Student: What are we starting from, and how does it sit on the target?
The target is mycothiol acetyltransferase from Roseovarius, possibly just one domain of it: MKILIEPVNSDTLAFLDTALNQLSTGMGDTHRAGAATLQTALFGEYPVCHAMIARHADGATPLGAALFSPVFSTVRGCAGVYVSDLWVSPEMRGQALGKQLLAKVIKYAEDLWQAGYIRLAAYNDNAPALAFYEKLGFETVTGETGLALSGAPLRKLMGM
The starting design is a 93-residue minibinder: GLTAAEAAAIASMRRASIRFLRKNQAGKASREEILAYFQAVEDFARENMEDSPEKRDEFLETIEELKAALGEPGFASEAQEFIMEVLSYDRDQ

The predicted pose of the binder on its target:
Amino acid sequence: MKILIEPVNSDTLAFLDTALNQLSTGMGDTHRAGAATLQTALFGEYPVCHAMIARHADGATPLGAALFSPVFSTVRGCAGVYVSDLWVSPEMRGQALGKQLLAKVIKYAEDLWQAGYIRLAAYNDNAPALAFYEKLGFETVTGETGLALSGAPLRKLMGM
Amino acid sequence: GLTAAEAAAIASMRRASIRFLRKNQAGKASREEILAYFQAVEDFARENMEDSPEKRDEFLETIEELKAALGEPGFASEAQEFIMEVLSYDRDQ
């Protein structure tokens, strides 16, 4: 059966929503971004991310997905791509689909904004994911602490 | 390698392709916009791909296939595949 890997468009957004729900369920979490939020993020006036979907060419069930965004590094001197989500269905594991998805992501990002690297984060206790990324040649970023600001403190910073 | 005119044509085609890719992905490209983009690629191919005749002919043939599929289910996915091939060609120059 032929596998199609393509950028998500308005006709395939539903497959992305399904895939992200599967990813969240597999991690014991609730998928917070619904189809309308994804529509705005991908195709709104100021898009903030892109997505890649893998599926059978004649099927409705997603086999894999990636959500990704442009980034820039002054240290590297080039643009890159941040992969915020990477999902491969259980049926496809061990068949190199995750590698194929990442290859399509970087090709797309290179063509569109001349991306020269991939950045991502994986949970510390996700040994299978970490082994997968290590085998592909990802290196741990050291000397950094991840920080986020949200909720009431963010609104206060905005003068609210 | 590239002359100033060749570089300008590639840059112009790249900008048009990125703009159209995003509109096509959002499902907001009108029939007129689609045909205008295909015409722009045809003009680019005929004027700038003399040294890549097999790729030029591939672009022209694909455009005719896409024109025939206008309005059919799956058009957006097939069109985006073609736009990505145009961007890849321009990137490789």

Tutor: All structures and effects on binding here come from prediction, not from laboratory measurement. The binder docks through helices 1 and 4. On helix 1, Arg14 hydrogen-bonds to the backbone of target Asp111 and Leu112, Leu21 packs on target Tyr108 and Leu112, and Ala26 rests on target Phe43. Gln25 lies against the target's Asn9 and Phe43, hydrogen-bonds to its Tyr108, and pairs backbone to backbone with its Ser10.

On helix 4, Ser77 hydrogen-bonds to target Glu6 and Asn9, and Ser88 to target Lys107. Gln80 leans on target Pro7 and bonds to its backbone, while Met84 covers target Tyr108, Asp111 and Leu112.

Student: What does R22F do on helix 1?

Tutor: It is predicted to leave binding about the same, so it is not kept. Arg22 has no steady contact, whereas the phenylalanine reaches target His50 and Leu112. An added contact need not be an advantage.

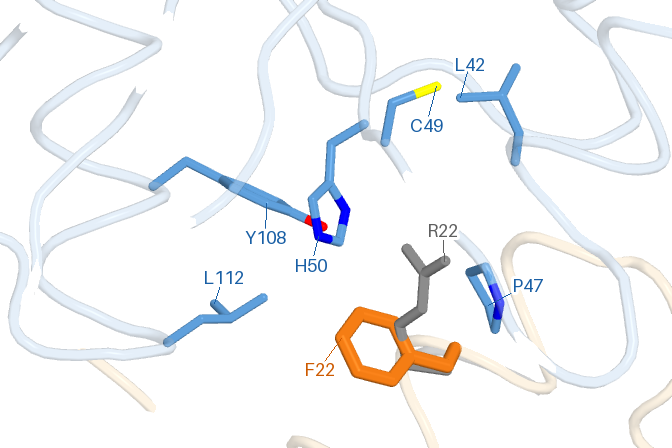
R22F near target His50, Tyr108 and Leu112, with the old side chain in gray, the new one in orange and target residues in blue. Here and below, any dashes link polar atoms that lie close in one sampled model; the text goes by what most predictions agree on, which may be fewer bonds.

Student: And R14Y+Q25Y?

Tutor: This pair is predicted to impair binding severely. The variant has no reliable docked position, so its contacts cannot be read. Both original residues make hydrogen bonds that a bulky, rigid tyrosine may be unable to reproduce, but either substitution could be responsible.

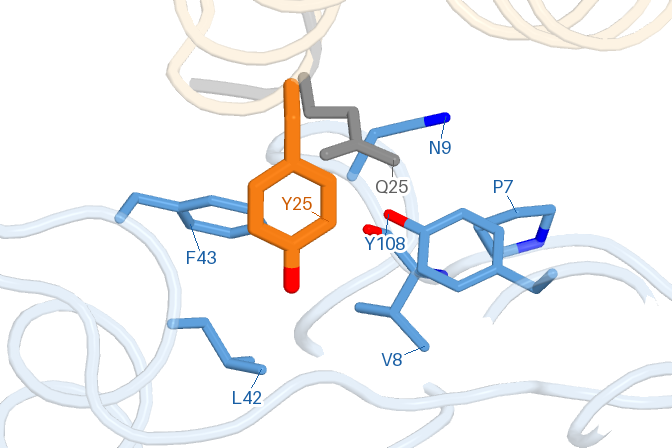
Q25Y, overlaid on the earlier design's pose, near target Asn9, Phe43 and Tyr108.

Student: What about L21Q?

Tutor: Predicted binding is greatly impaired. Glutamine only grazes target Tyr108 and Leu112, where leucine sits snugly, and the hydrogen bonds from binder Gln80 and Ser88 disappear too. A polar amide probably suits this hydrophobic patch poorly, unsettling the wider interface.

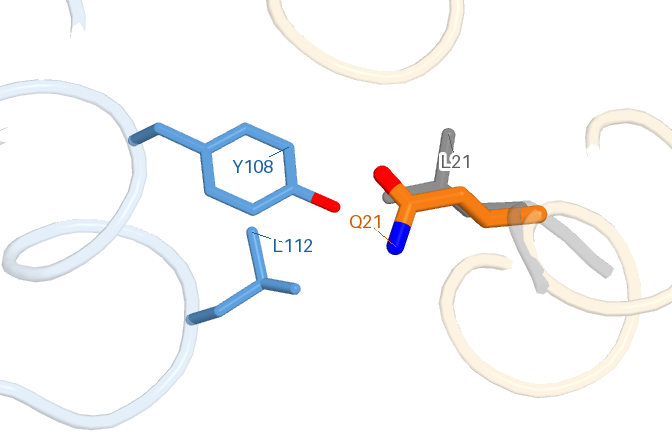
L21Q beside target Tyr108 and Leu112.

Student: How does Q25E+R91F fare?

Tutor: It is predicted to impair binding. Glu25 keeps the hydrogen bonds to target Ser10 and Tyr108 but leaves Phe43. Arg91, on helix 4, brushes target Glu110, Asp111 and Gln114, while Phe91 finds no steady partner. Elsewhere, binder Ile18, Arg22 and Lys28 gain contacts, and Arg14 and Met84 lose some. Both substitutions make the binder more negative near acidic target residues, which may hurt, though their effects cannot be separated.

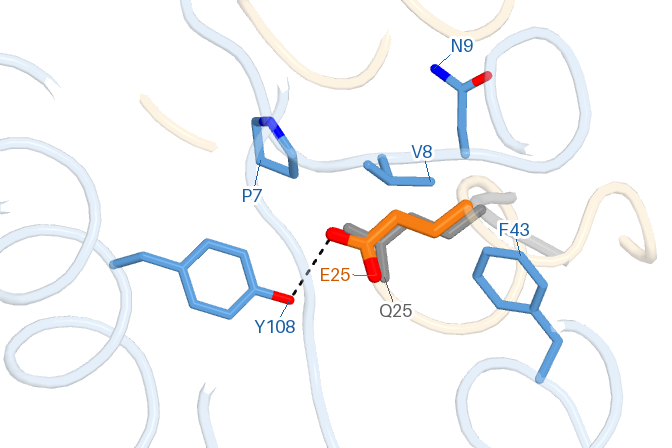
Q25E near target Asn9, Phe43 and Tyr108.

Student: What happens with G27M, in the loop after helix 1?

Tutor: The prediction is that it impairs binding. Gly27 hardly meets target Ser10, while methionine lies against Ser10 and Asp11. Binder Arg22, Gln25 and Lys28 also gain contacts, and Met84 loses target Asp111. The contacts don't explain the decline; perhaps the loop needs glycine's flexibility.

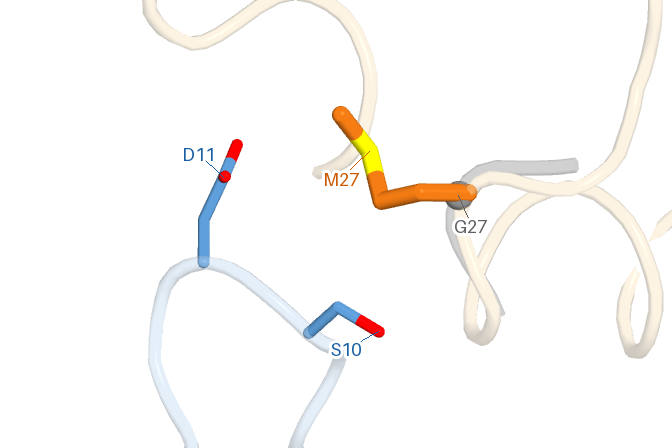
G27M beside target Ser10 and Asp11.

Student: And E85D on helix 4?

Tutor: Binding is predicted to be essentially unchanged. Neither side chain steadily touches the target, and the charge stays the same. The starting design remains the best design so far.

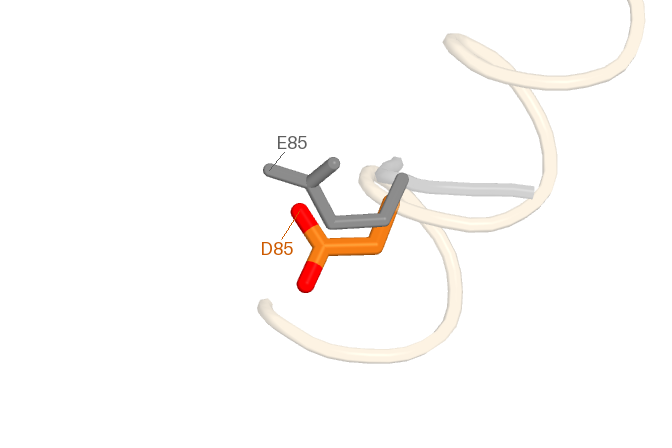
E85D, with no target residue close enough to be drawn.

Student: What does A76I do on that helix?

Tutor: It is predicted to improve binding. Alanine scarcely reaches target Asn9 and Asp11, while isoleucine packs against both, although binder Met84 slips off target Asp111. Even polar residues offer surface to pack against, and the larger side chain likely fills a gap beside this loop. This variant becomes the best design so far.

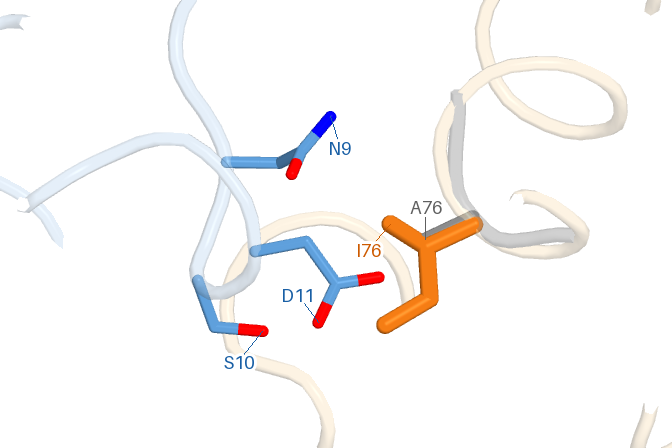
A76I beside target Asn9, Ser10 and Asp11.

Student: With that in place, what about R14M+L87S?

Tutor: Together they are predicted to impair binding sharply, and no dependable pose emerges. Methionine lacks the donors Arg14 offers the target's backbone, and serine lacks the hydrophobic bulk that binder Leu87 sets against target Leu112. Either loss could matter.

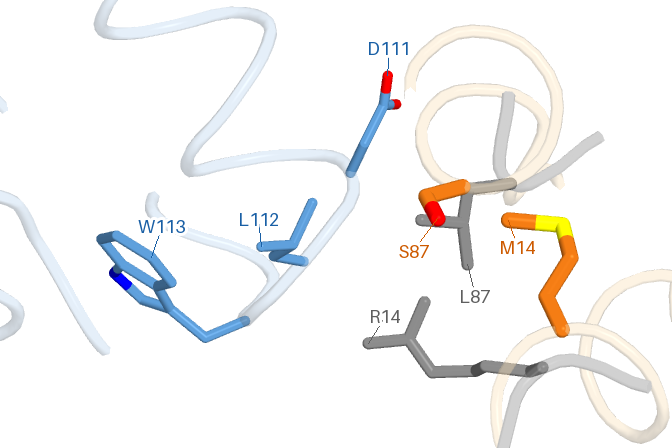
R14M+L87S, overlaid on the earlier design's pose, near target Asp111, Leu112 and Trp113.

Student: And R22H+L87I?

Tutor: This combination is predicted to improve binding, making it the best design so far. His22, like the arginine it replaces, has no steady contact. Ile87 retains leucine's contact with target Leu112 and adds Asp111, while binder Arg91 settles against target Glu110 and Asp111. That suggests a closer fit along helix 4, but neither substitution is tested alone, so the credit belongs to the pair.

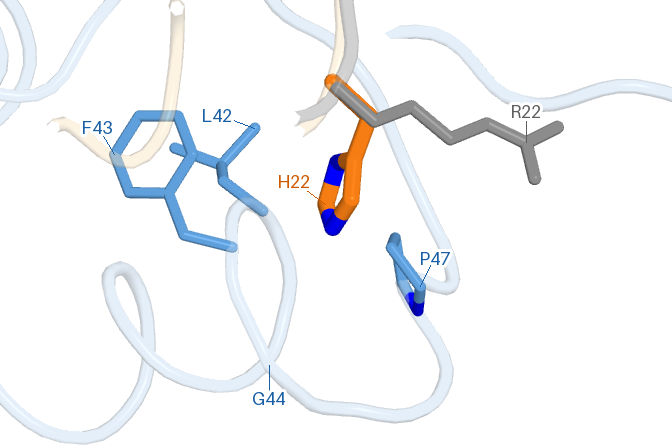
R22H near target Leu42, Phe43, Gly44 and Pro47.

Student: How about I76G+M84I?

Tutor: A large impairment of binding is predicted, with no trustworthy placement on the target. In the best design so far, Ile76 touches target Asn9 and Met84 touches target Tyr108. Glycine removes the first side chain and tends to destabilize helices, while isoleucine has less reach than methionine. Both are plausible causes.

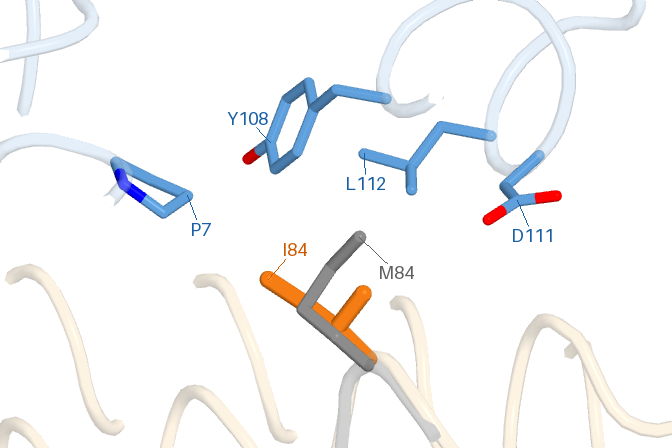
M84I, overlaid on the earlier design's pose, near target Pro7, Tyr108, Asp111 and Leu112.

Student: What does Q80V do?

Tutor: On its own, it is predicted to impair binding drastically. The docking again becomes uncertain. Gln80 both packs on target Pro7 and hydrogen-bonds to its backbone. Valine is shorter and its side chain cannot make that bond, so reach and a polar tip probably matter here.

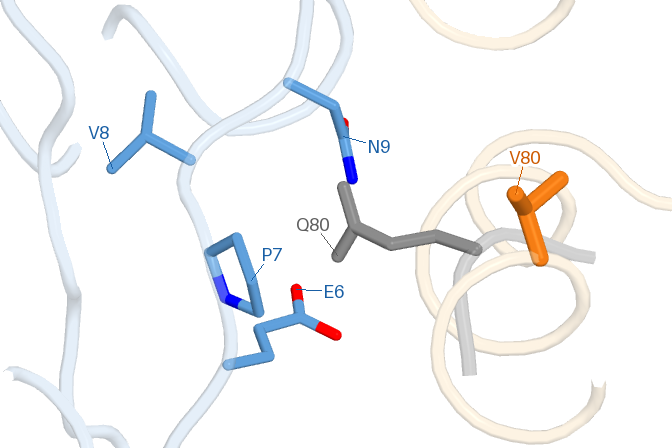
Q80V, overlaid on the earlier design's pose, near target Glu6, Pro7, Val8 and Asn9.

Student: And R14N+L21F?

Tutor: The pair is predicted to impair binding heavily. Asn14 loses arginine's backbone hydrogen bonds, probably because it is too short. Phe21 keeps target Tyr108 and Leu112 and adds Pro7, but binder Gln25 trades its bond to Tyr108 for contacts with target Val8. Binder Ile87 also loses target Leu112, and Arg91 loses Glu110. The ring may crowd the interface, though the change at position 14 could equally be the cause.

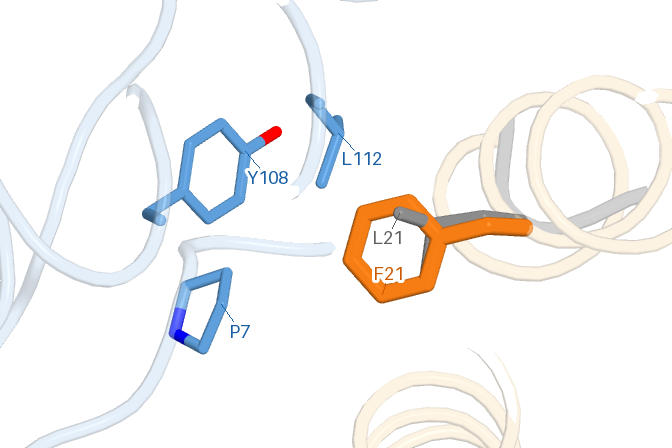
L21F beside target Pro7, Tyr108 and Leu112.

Student: What about A26L?

Tutor: Here the prediction is a steep impairment of binding. Leucine touches target Phe43 just as alanine does, yet binder Ser88 loses its bond to target Lys107, and Arg91 leaves Asp111. The extra bulk may lever the binder away at the other end of the site.

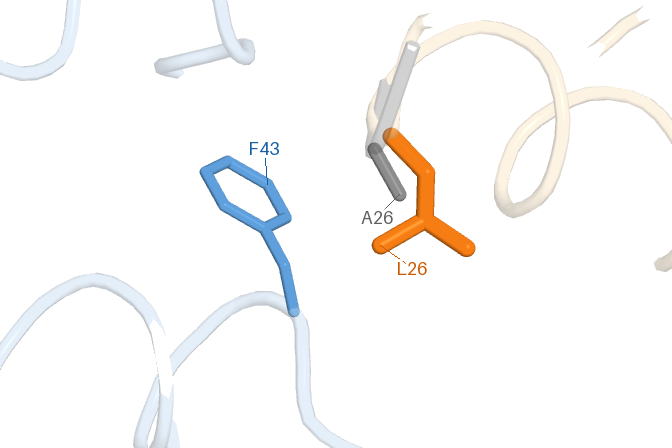
A26L beside target Phe43.

Student: And S30T, in the loop after helix 1?

Tutor: It makes little difference to predicted binding and is not kept. Neither residue has a steady target contact. Binder Arg91 does come off target Glu110 and Asp111, which suggests that its packing there is dispensable.

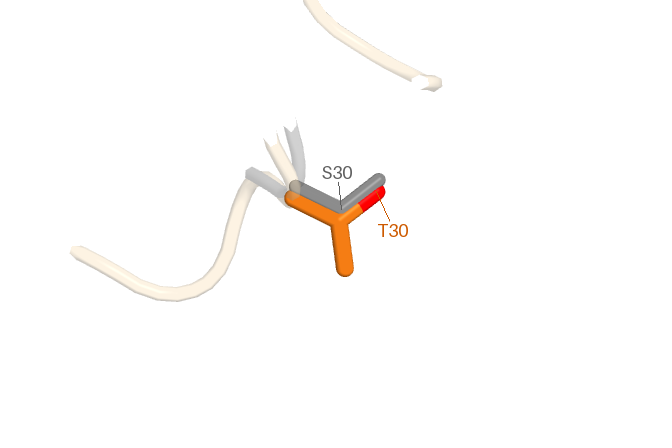
S30T, with no target residue close enough to be drawn.

Student: What does A68K do on helix 3?

Tutor: Predicted binding holds about level, so this is not kept either. Both alanine and lysine stay clear of the target, and Arg91's loss of contact with target Asp111 carries no evident cost.

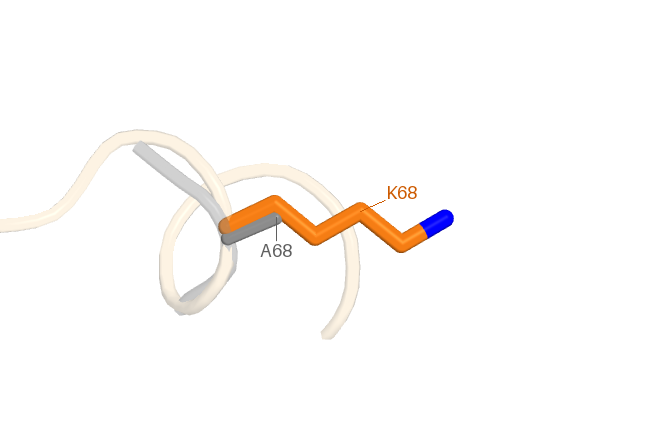
A68K, with no target residue close enough to be drawn.

Student: Which design is best overall?

Tutor: The one carrying R22H+A76I+L87I, which is predicted to bind far better than the start. Its interface is confidently modelled and includes a salt bridge from binder Arg91 to target Glu110.
Its sequence is: GLTAAEAAAIASMRRASIRFLHKNQAGKASREEILAYFQAVEDFARENMEDSPEKRDEFLETIEELKAALGEPGFISEAQEFIMEVISYDRDQ

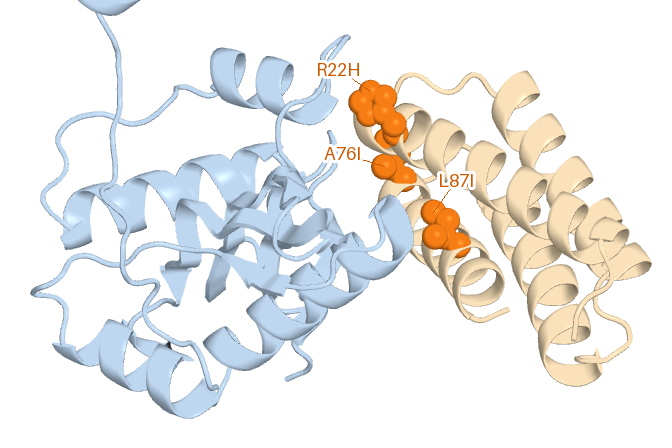
The whole final complex, with the target in pale blue, the binder in pale orange and side chains that differ from the start as orange spheres.

Student: So what does this target want from a binder?

Tutor: The predictions favor hydrophobic packing on the target's Tyr108 and Leu112, supplied by binder Leu21, Met84 and Ile87, with hydrogen bonds around it. Along the target's stretch from Glu6 to Ser10, they favor isoleucine over alanine at binder position 76 and the long, polar Gln80, with Ser77 and Gln25 retained. Position 26 does better small against target Phe43, and position 27 better as glycine.

At the other end, Arg14 and Ser88 provide hydrogen bonds. Every variant replacing Arg14 is predicted to bind far worse, though each also carries another substitution. Support for Gln25, Met84, Ile87 and His22 likewise comes from paired changes.

The predictions argue against a polar residue at binder position 21, a short nonpolar one at 80, and added bulk at 26 or 27. The substitutions tried at 30, 68 and 85, which do not touch the target, offer no predicted gain.